Shaping a nanobody against a MaoC-like domain

The starting design is a nanobody that lies across a largely helical patch of its target, a MaoC-like domain-containing protein from Rhodobacterales. Every structure and binding outcome here comes from computation, not measurement.

Target sequence: MTRFPDTAHGPISADDMALWCDLLADDNQIHLSRDAAAAAGFGPNRVNPGPANLAYLISAMMAADPDGDVSRIDAQFLGNVVEGDTVIARDEGDHAALYRAGDDLPVVKVRR

Starting nanobody: QVQLVESGGGLVQAGGSLRLSCAVSGRTSSIFLMGWFRQAPGKEREFVAGIIWIGGSTYVADSAKGRFTISRDNAKNSVYLQMDSLKPEDTALYYCAAITLGALTGRRFRDLARYWGQGTQVTVSS

Computed backbone of the complex, before any changes:
Amino acid sequence: MTRFPDTAHGPISADDMALWCDLLADDNQIHLSRDAAAAAGFGPNRVNPGPANLAYLISAMMAADPDGDVSRIDAQFLGNVVEGDTVIARDEGDHAALYRAGDDLPVVKVRR
Amino acid sequence: QVQLVESGGGLVQAGGSLRLSCAVSGRTSSIFLMGWFRQAPGKEREFVAGIIWIGGSTYVADSAKGRFTISRDNAKNSVYLQMDSLKPEDTALYYCAAITLGALTGRRFRDLARYWGQGTQVTVSS
Repeated sequence: MTRFPDTAHGPISADDMALWCDLLADDNQIHLSRDAAAAAGFGPNRVNPGPANLAYLISAMMAADPDGDVSRIDAQFLGNVVEGDTVIARDEGDHAALYRAGDDLPVVKVRR
Repeated sequence: QVQLVESGGGLVQAGGSLRLSCAVSGRTSSIFLMGWFRQAPGKEREFVAGIIWIGGSTYVADSAKGRFTISRDNAKNSVYLQMDSLKPEDTALYYCAAITLGALTGRRFRDLARYWGQGTQVTVSS
């Protein structure tokens, strides 16, 4: 029914990543250490936890559809977000997707 | 596992202000998102304002932009909606809502749940 407008979040901070990891009980060092991220092949910046990326997308979707059934959301994690990124939630009709600003490949996709 | 109790509603003249509060209890470490929604008589429920629990990123519906502010008080486990420059069109039952993560065993990211408060009435007279 209601389409949401492009909605930006960020820049993604390392402090927020640490809080997300505490919430998720996720001690994967690629989220917490640049050296670990580089050693694992993800480049020089720390990698944002997948569920944090989902939060940015779900928030826009739920604003547009207050009565939607959150238990039926099915997410595909397609790419990485790193510290310093800004991300954009975009309504694409039959699905919604999250993009890094300036990138046309989605990093998270949720079918509606 | 999360309980939400709204307060702060009431009768106010147009142009006035109210502050709604949502006291959050139970398993607050599982909270993912919080928001305020409203439903006026004869209308569908609509989004008012939301906050992402980590980092405090907020977003506000166009109808309330510049007038309403959502905030979180970590010490009180509370979420607030400051409503300024109220209009008769803002008259509605206002609901607090929370989205929580389910069990994270095996990293199942699709186990979201939504909780609603009972609502608090806001009536704006002209």

Residues are numbered sequentially along each chain, without an antibody numbering scheme. Of the nanobody's three binding loops, CDR1 sets Phe32 and Leu33 against target Trp20 and the helix running from Pro51 to Ser59. CDR2 rests Ile52 on that helix and Ile54 on target Asp16, Leu19 and Trp20. CDR3 reaches from target Leu24 to Val70, Asp74 and Phe77, while the framework covers target Ala63, Pro66 and Asp67. All edits are to the nanobody, each made on the best design so far.

1. Our model estimates that Tyr59 to Lys, Arg107 to Thr and Arg114 to Tyr together sharply diminish binding. Arg114 originally hydrogen-bonds to the backbone of target Pro66 and leans on Val70, while the other two contribute little contact. The variant has no reliable pose, so no single edit can be blamed, and all are dropped.

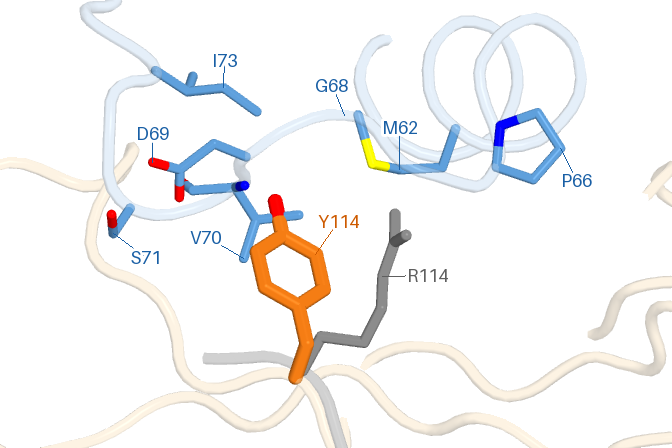
Arg114 to Tyr near target Met62, Pro66 and Val70, with the old side chain gray, the new one orange and target residues blue. Only one of the repeated predictions is pictured each time, with dashes for its possible hydrogen bonds; the text goes by what most predictions agree on, which may be fewer bonds.

2. Here's the deal with Ile54 to Leu plus Arg114 to Phe: predicted binding is far worse. Leucine changes the branching against target Leu19 and Trp20, and phenylalanine cannot make arginine's side-chain hydrogen bond. Either could explain why no convincing pose emerges. The starting design stays.

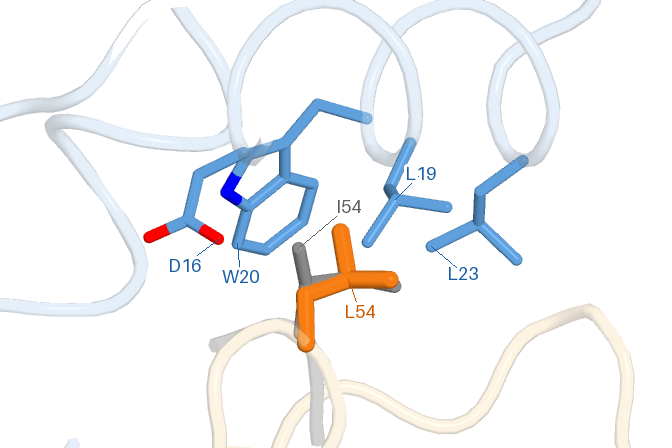
Ile54 to Leu beside target Asp16, Leu19, Trp20 and Leu23.

3. All told, the variant with Ile52 to Arg, Ile54 to Asn and Phe109 to Val is predicted to bind far more weakly. It has no dependable placement and is discarded. Polar groups replace hydrophobic ones at target Ala55, Tyr56 and Trp20, and the ring against target Pro51 and Phe77 disappears, plausibly sacrificing too much nonpolar packing.

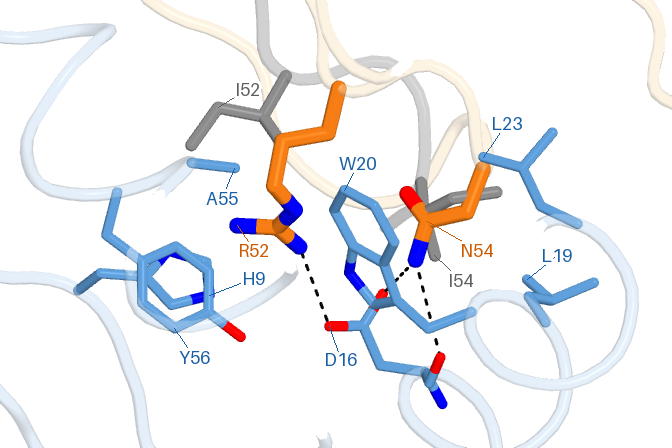
Ile52 to Arg and Ile54 to Asn near target Trp20, Ala55 and Tyr56.

4. Summed up briefly, the prediction for Gly55 to Asp is much worse. Gly55 only grazes target Asp16, and its replacement leaves the pose unresolved. Charge repulsion is possible, but so is crowding or the loss of a backbone shape that glycine permits. Glycine stays.

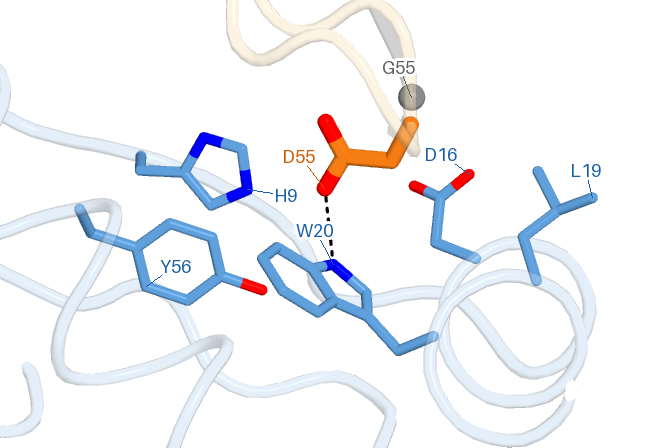
Gly55 to Asp near target Asp16, Trp20 and Tyr56.

5. With Leu33 to Tyr and Tyr59 to His, predicted recognition of the target is better. The nanobody shifts, and position 33 trades target Ile58 for Met62 while keeping Ser59. His59 rests on target Thr7, whereas the old tyrosine only brushed Ala63. Nanobody Phe37 also reaches target Met62. The credit cannot be divided, and both edits carry forward.

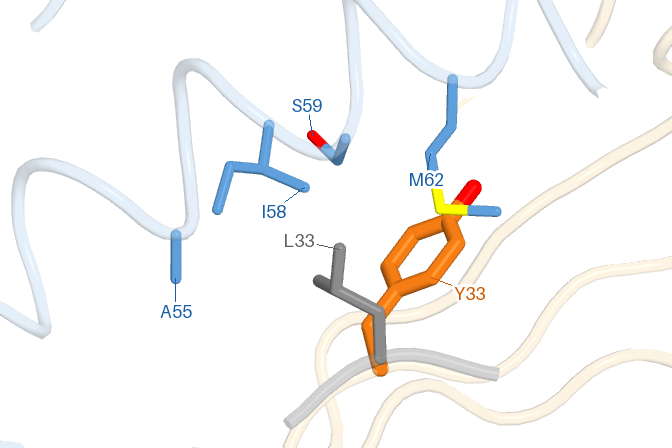
Leu33 to Tyr beside target Ile58, Ser59 and Met62.

6. Our model estimates that Phe32 to Met boosts binding. The ring lay against target Trp20, Ala55 and Ile58; methionine settles on Leu54 and Ala55. Nanobody Ile99 now meets target Ile58, and Leu104 meets target Phe77, though some contacts elsewhere lapse. A flexible hydrophobic chain may let its neighbors fit more closely. Met32 is kept.

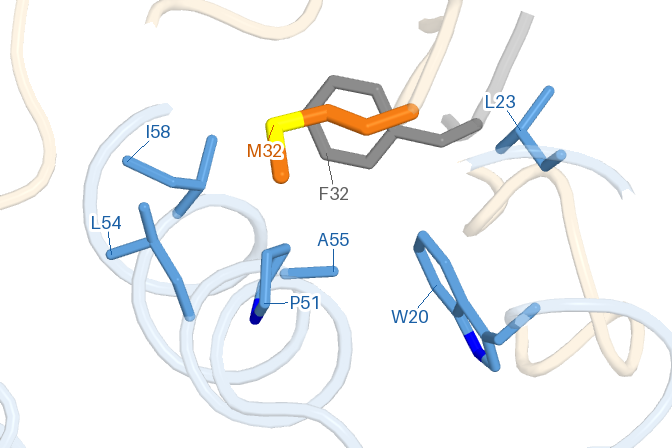
Phe32 to Met among target Trp20, Leu54, Ala55 and Ile58.

7. Here's the deal with Ser29 to Ala and Ile54 to Leu: the variant is expected to bind worse. Position 29 skims target Leu23 either way. Leu54 retains target Leu19, Trp20 and Leu23 but loses Asp16, and nanobody Arg45 no longer packs against target Asp67. These modest changes do not identify a cause. Neither edit is kept.

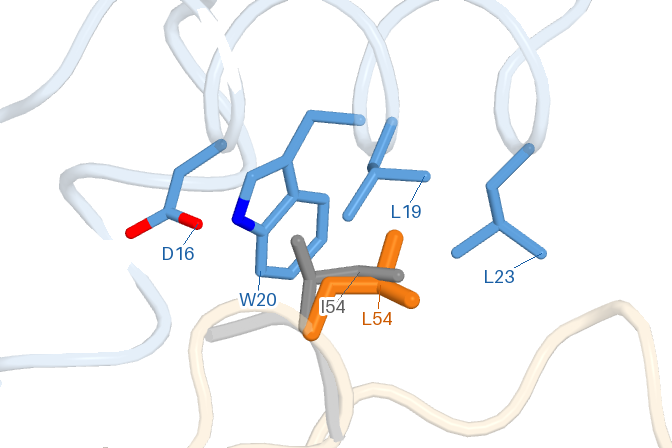
Ile54 to Leu against target Asp16, Leu19, Trp20 and Leu23.

8. All told, combining Tyr33 to Glu, Ile54 to Ala and Arg114 to Tyr gives stronger predicted binding. In a shifted pose, Glu33 hydrogen-bonds to target Ser59 where tyrosine only packed, and little Ala54 still touches target Leu19 and Trp20. Tyr114 gives up arginine's backbone hydrogen bonds and lies on target Met62 and Pro66. All three carry forward. Tyr114 also appeared in trial 1, a reminder that a group's outcome says little about each member.

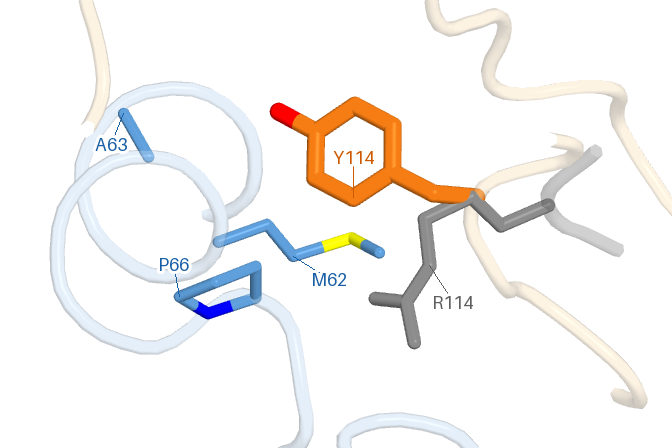
Arg114 to Tyr beside target Met62, Ala63 and Pro66.

9. In brief, Gly55 to Ser with Arg108 to His comes out much worse in the prediction. Gly55 had only glancing contact with target Asp16 and Leu19, as did Arg108 with target Ser71, Ile73 and Asp74. No trustworthy pose forms, and such light contacts do not explain why. Both edits are dropped.

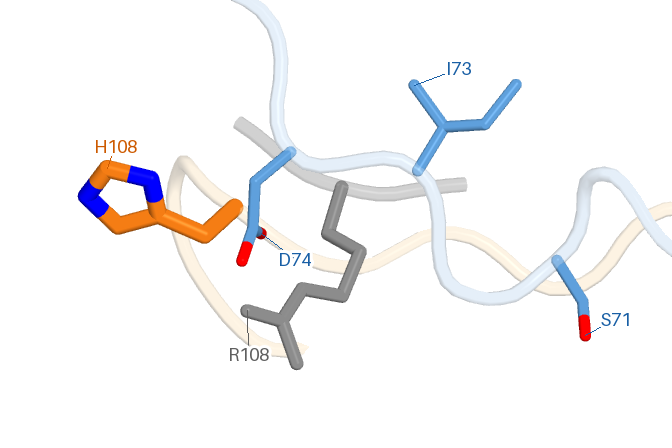
Arg108 to His near target Ser71, Ile73 and Asp74.

10. With Tyr114 to Glu, predicted recognition is far poorer. The ring covered target Met62 and Pro66, but glutamate finds no lasting partner. The nanobody shifts, and its Phe37 loses target Ala63 and Pro66. A charged side chain seems ill suited to this nonpolar patch, so tyrosine stays.

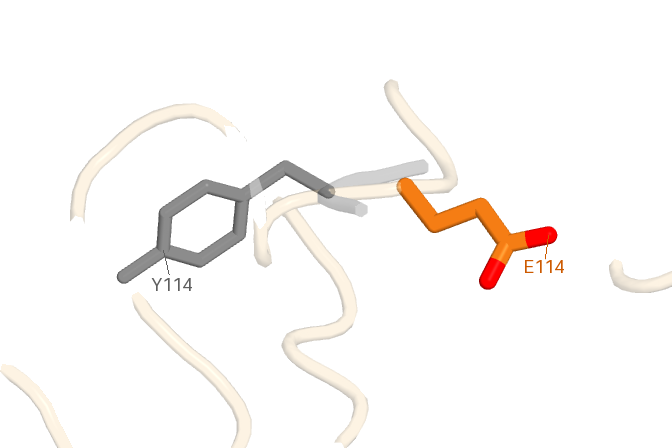
Tyr114 to Glu, with no target residue close enough to draw.

11. Our model estimates that Glu33 to His with Gly55 to Asn greatly diminishes binding. The pair removes the carboxylate bonded to target Ser59 and adds a side chain near target Asp16 and Leu19. Either might account for the lack of a settled pose, and neither is adopted.

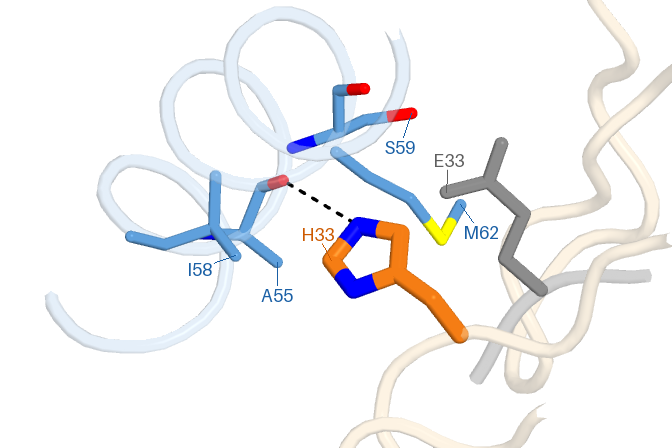
Glu33 to His near target Ala55, Ile58, Ser59 and Met62.

12. Here's the deal with Gly55 to Lys, Thr105 to Arg and Ala113 to Ile: expected binding is far worse. Thr105 had no stable contact, and Ala113 just brushed target Met62. All three replacements add bulk, and no credible pose results, even with a positive charge available to target Asp16. The set is discarded.

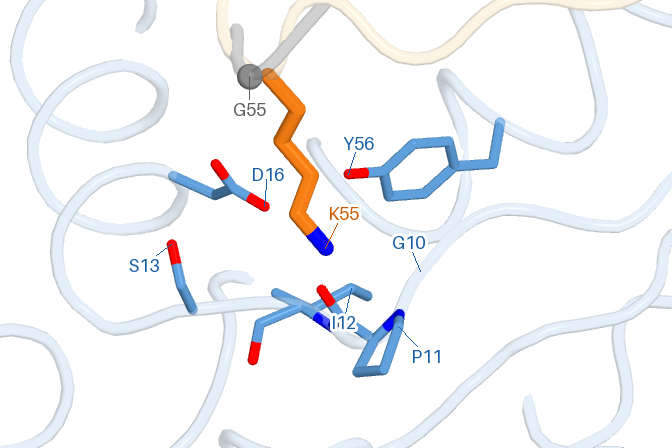
Gly55 to Lys near target Ser13, Asp16 and Tyr56.

13. All told, the Ile31 to Tyr and Gly55 to Tyr variant is predicted to bind far more weakly. Large rings replace residues that only grazed target Leu23, Asp16 and Leu19, and the nanobody cannot be placed reliably. Both are dropped. Five chemically varied replacements of Gly55 have now accompanied steep declines, suggesting a need for glycine's size or flexibility, although only aspartate was tested alone.

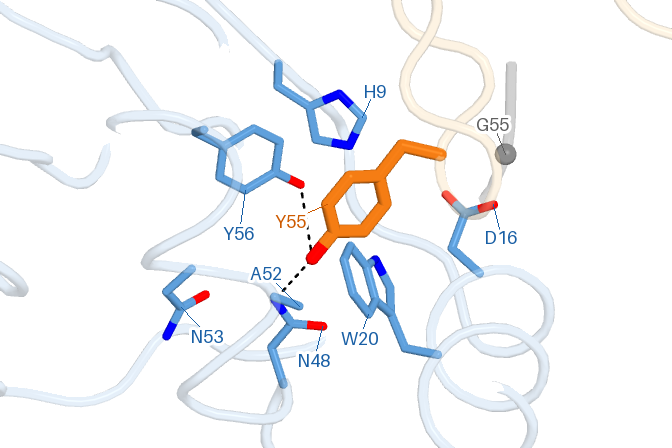
Gly55 to Tyr near target Asp16, Trp20 and Tyr56.

14. In a word, the prediction for Thr105 to Val is better. Neither residue holds a steady contact, so the effect is presumably indirect. Neighboring Leu104 regains target Phe77, while Phe109 loses target Ala55. Exchanging a hydroxyl for a methyl may adjust how CDR3 sits. Val105 carries forward.

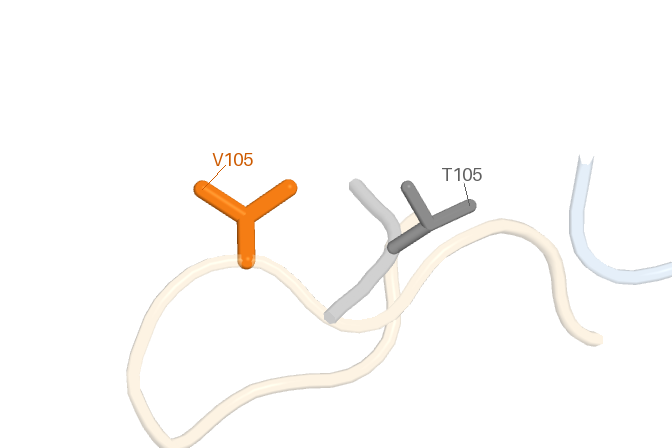
Thr105 to Val, with no target residue near enough to show.

15. With Ala54 to Lys, modelled recognition is far poorer, and the pose becomes uncertain. Alanine tucks against target Leu19 and Trp20, a hydrophobic spot that has also accommodated isoleucine. A long, charged side chain probably fits badly there. Alanine stays.

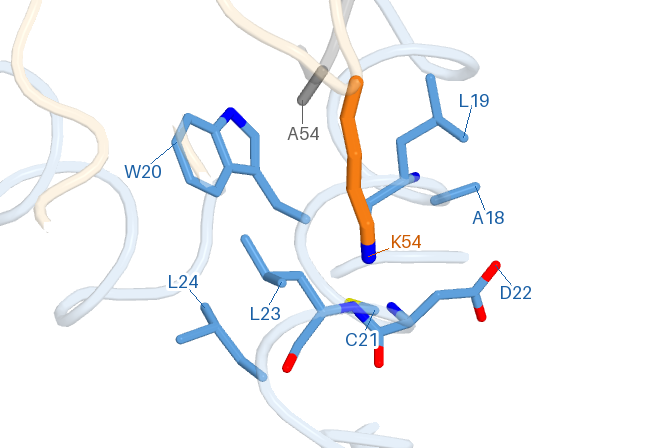
Ala54 to Lys near target Leu19, Trp20 and Leu23.

16. Our model estimates that His59 to Tyr, Arg108 to Leu and Phe109 to Tyr together severely diminish binding. Beforehand, His59 touches target Thr7 and His9 and hydrogen-bonds to Ser59, Arg108 bonds to the backbone of target Ser71, and Phe109 sits on target Pro51, Leu54 and Ile58. Disturbing those bonds or burying a hydroxyl could explain the absence of a firm pose. None is kept.

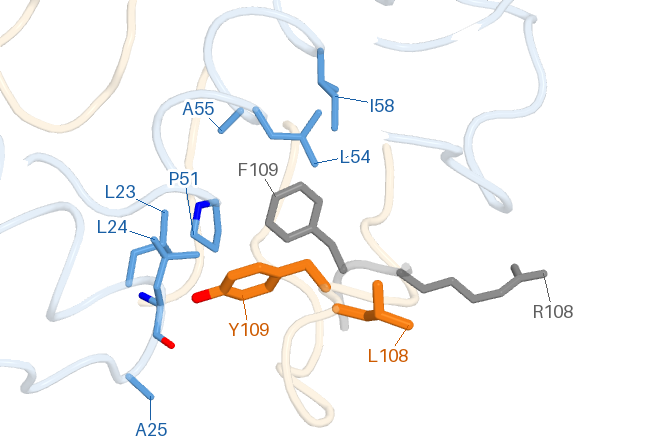
Phe109 to Tyr and Arg108 to Leu, with target Pro51, Leu54 and Ile58.

17. Here's the deal with Glu33 to Ala: predicted binding is far worse, with no dependable pose. Alanine cannot make the hydrogen bond to target Ser59. Leucine and tyrosine packed here in earlier designs, so the loss may involve filled space as well as that bond. Glu33 stays.

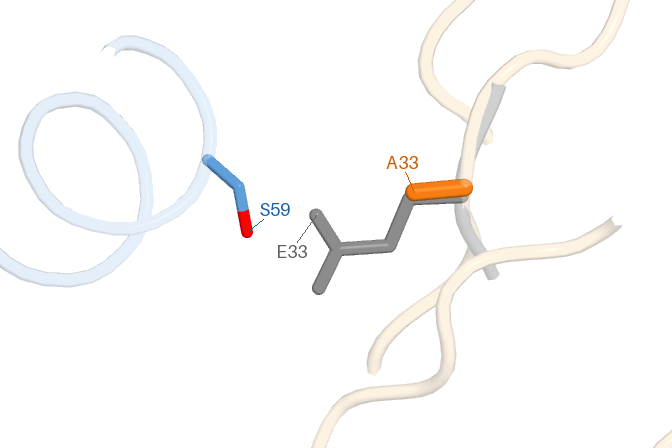
Glu33 to Ala beside target Ser59.

18. All told, Thr58 to Asn, Leu101 to Glu and Ala103 to Pro yield far weaker predicted binding. Thr58 made no regular contact, Leu101 rested on target Leu23, and Ala103 skimmed target Leu23 and Leu24. Charge beside those leucines, or proline constraining the loop, may be why no clear pose appears. All are dropped.

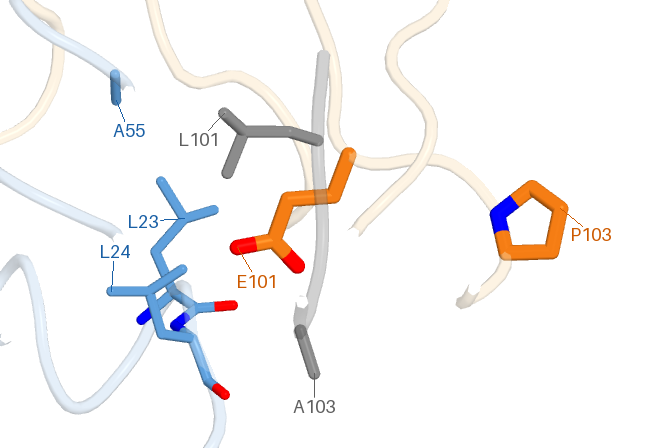
Leu101 to Glu and Ala103 to Pro near target Leu23, Leu24 and Ala55.

19. Put briefly, the forecast for Tyr114 to Arg is much worse. Tyrosine packs against target Met62 and Pro66 and hydrogen-bonds to the Met62 backbone; arginine holds no steady contact. The pose shifts, and nanobody Phe37 again loses target Ala63 and Pro66. The original residue apparently no longer suits the rearranged interface, so Tyr114 stays.

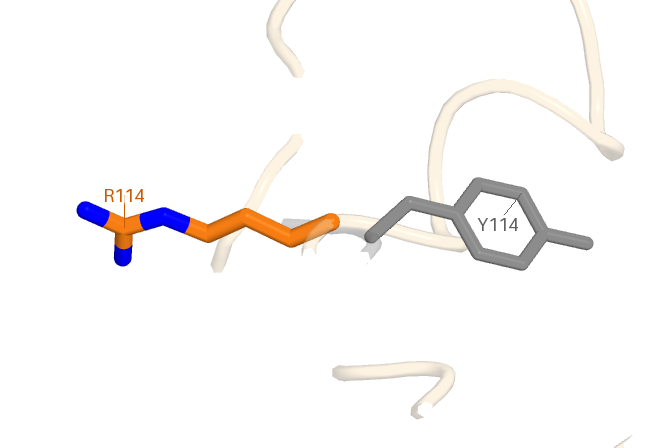
Tyr114 to Arg, with no target residue within drawing range.

The best design overall comes from trial 14 and carries Met32, Glu33, Ala54, His59, Val105 and Tyr114. It has a confidently modelled interface and far better predicted binding than the start.

Final nanobody: QVQLVESGGGLVQAGGSLRLSCAVSGRTSSIMEMGWFRQAPGKEREFVAGIIWAGGSTHVADSAKGRFTISRDNAKNSVYLQMDSLKPEDTALYYCAAITLGALVGRRFRDLAYYWGQGTQVTVSS

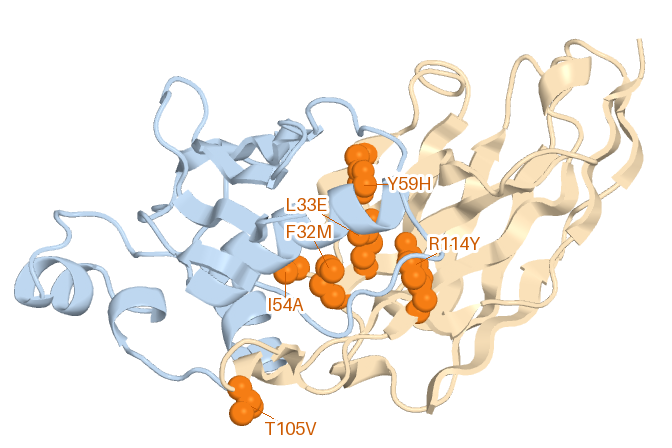
The final complex, with the target pale blue, the nanobody pale orange and side chains that differ from the start as orange spheres.

The predictions favor hydrophobic coverage of this target's helices. That means flexible Met32 against target Trp20, Leu23 and Ala55, and a compact nonpolar residue at nanobody position 54 against target Leu19 and Trp20. In CDR3, Leu101, Leu104, Phe109 and Leu112 cover target Leu23, Pro51, Leu54, Ile58 and Phe77, with Val105 apparently helping indirectly. Tyr114 and framework Phe37 hold the patch formed by target Met62, Ala63 and Pro66.

The favored polar contacts are Glu33 and His59 bonding to target Ser59, Ser57 to target His9, and Arg108 to the backbone of target Ser71. Of these, only Glu33 was tested alone. In this pose, the predictions argue against charge at nanobody positions 54 and 114, against trimming Glu33 to alanine, and against replacing Gly55, however little it appears to touch.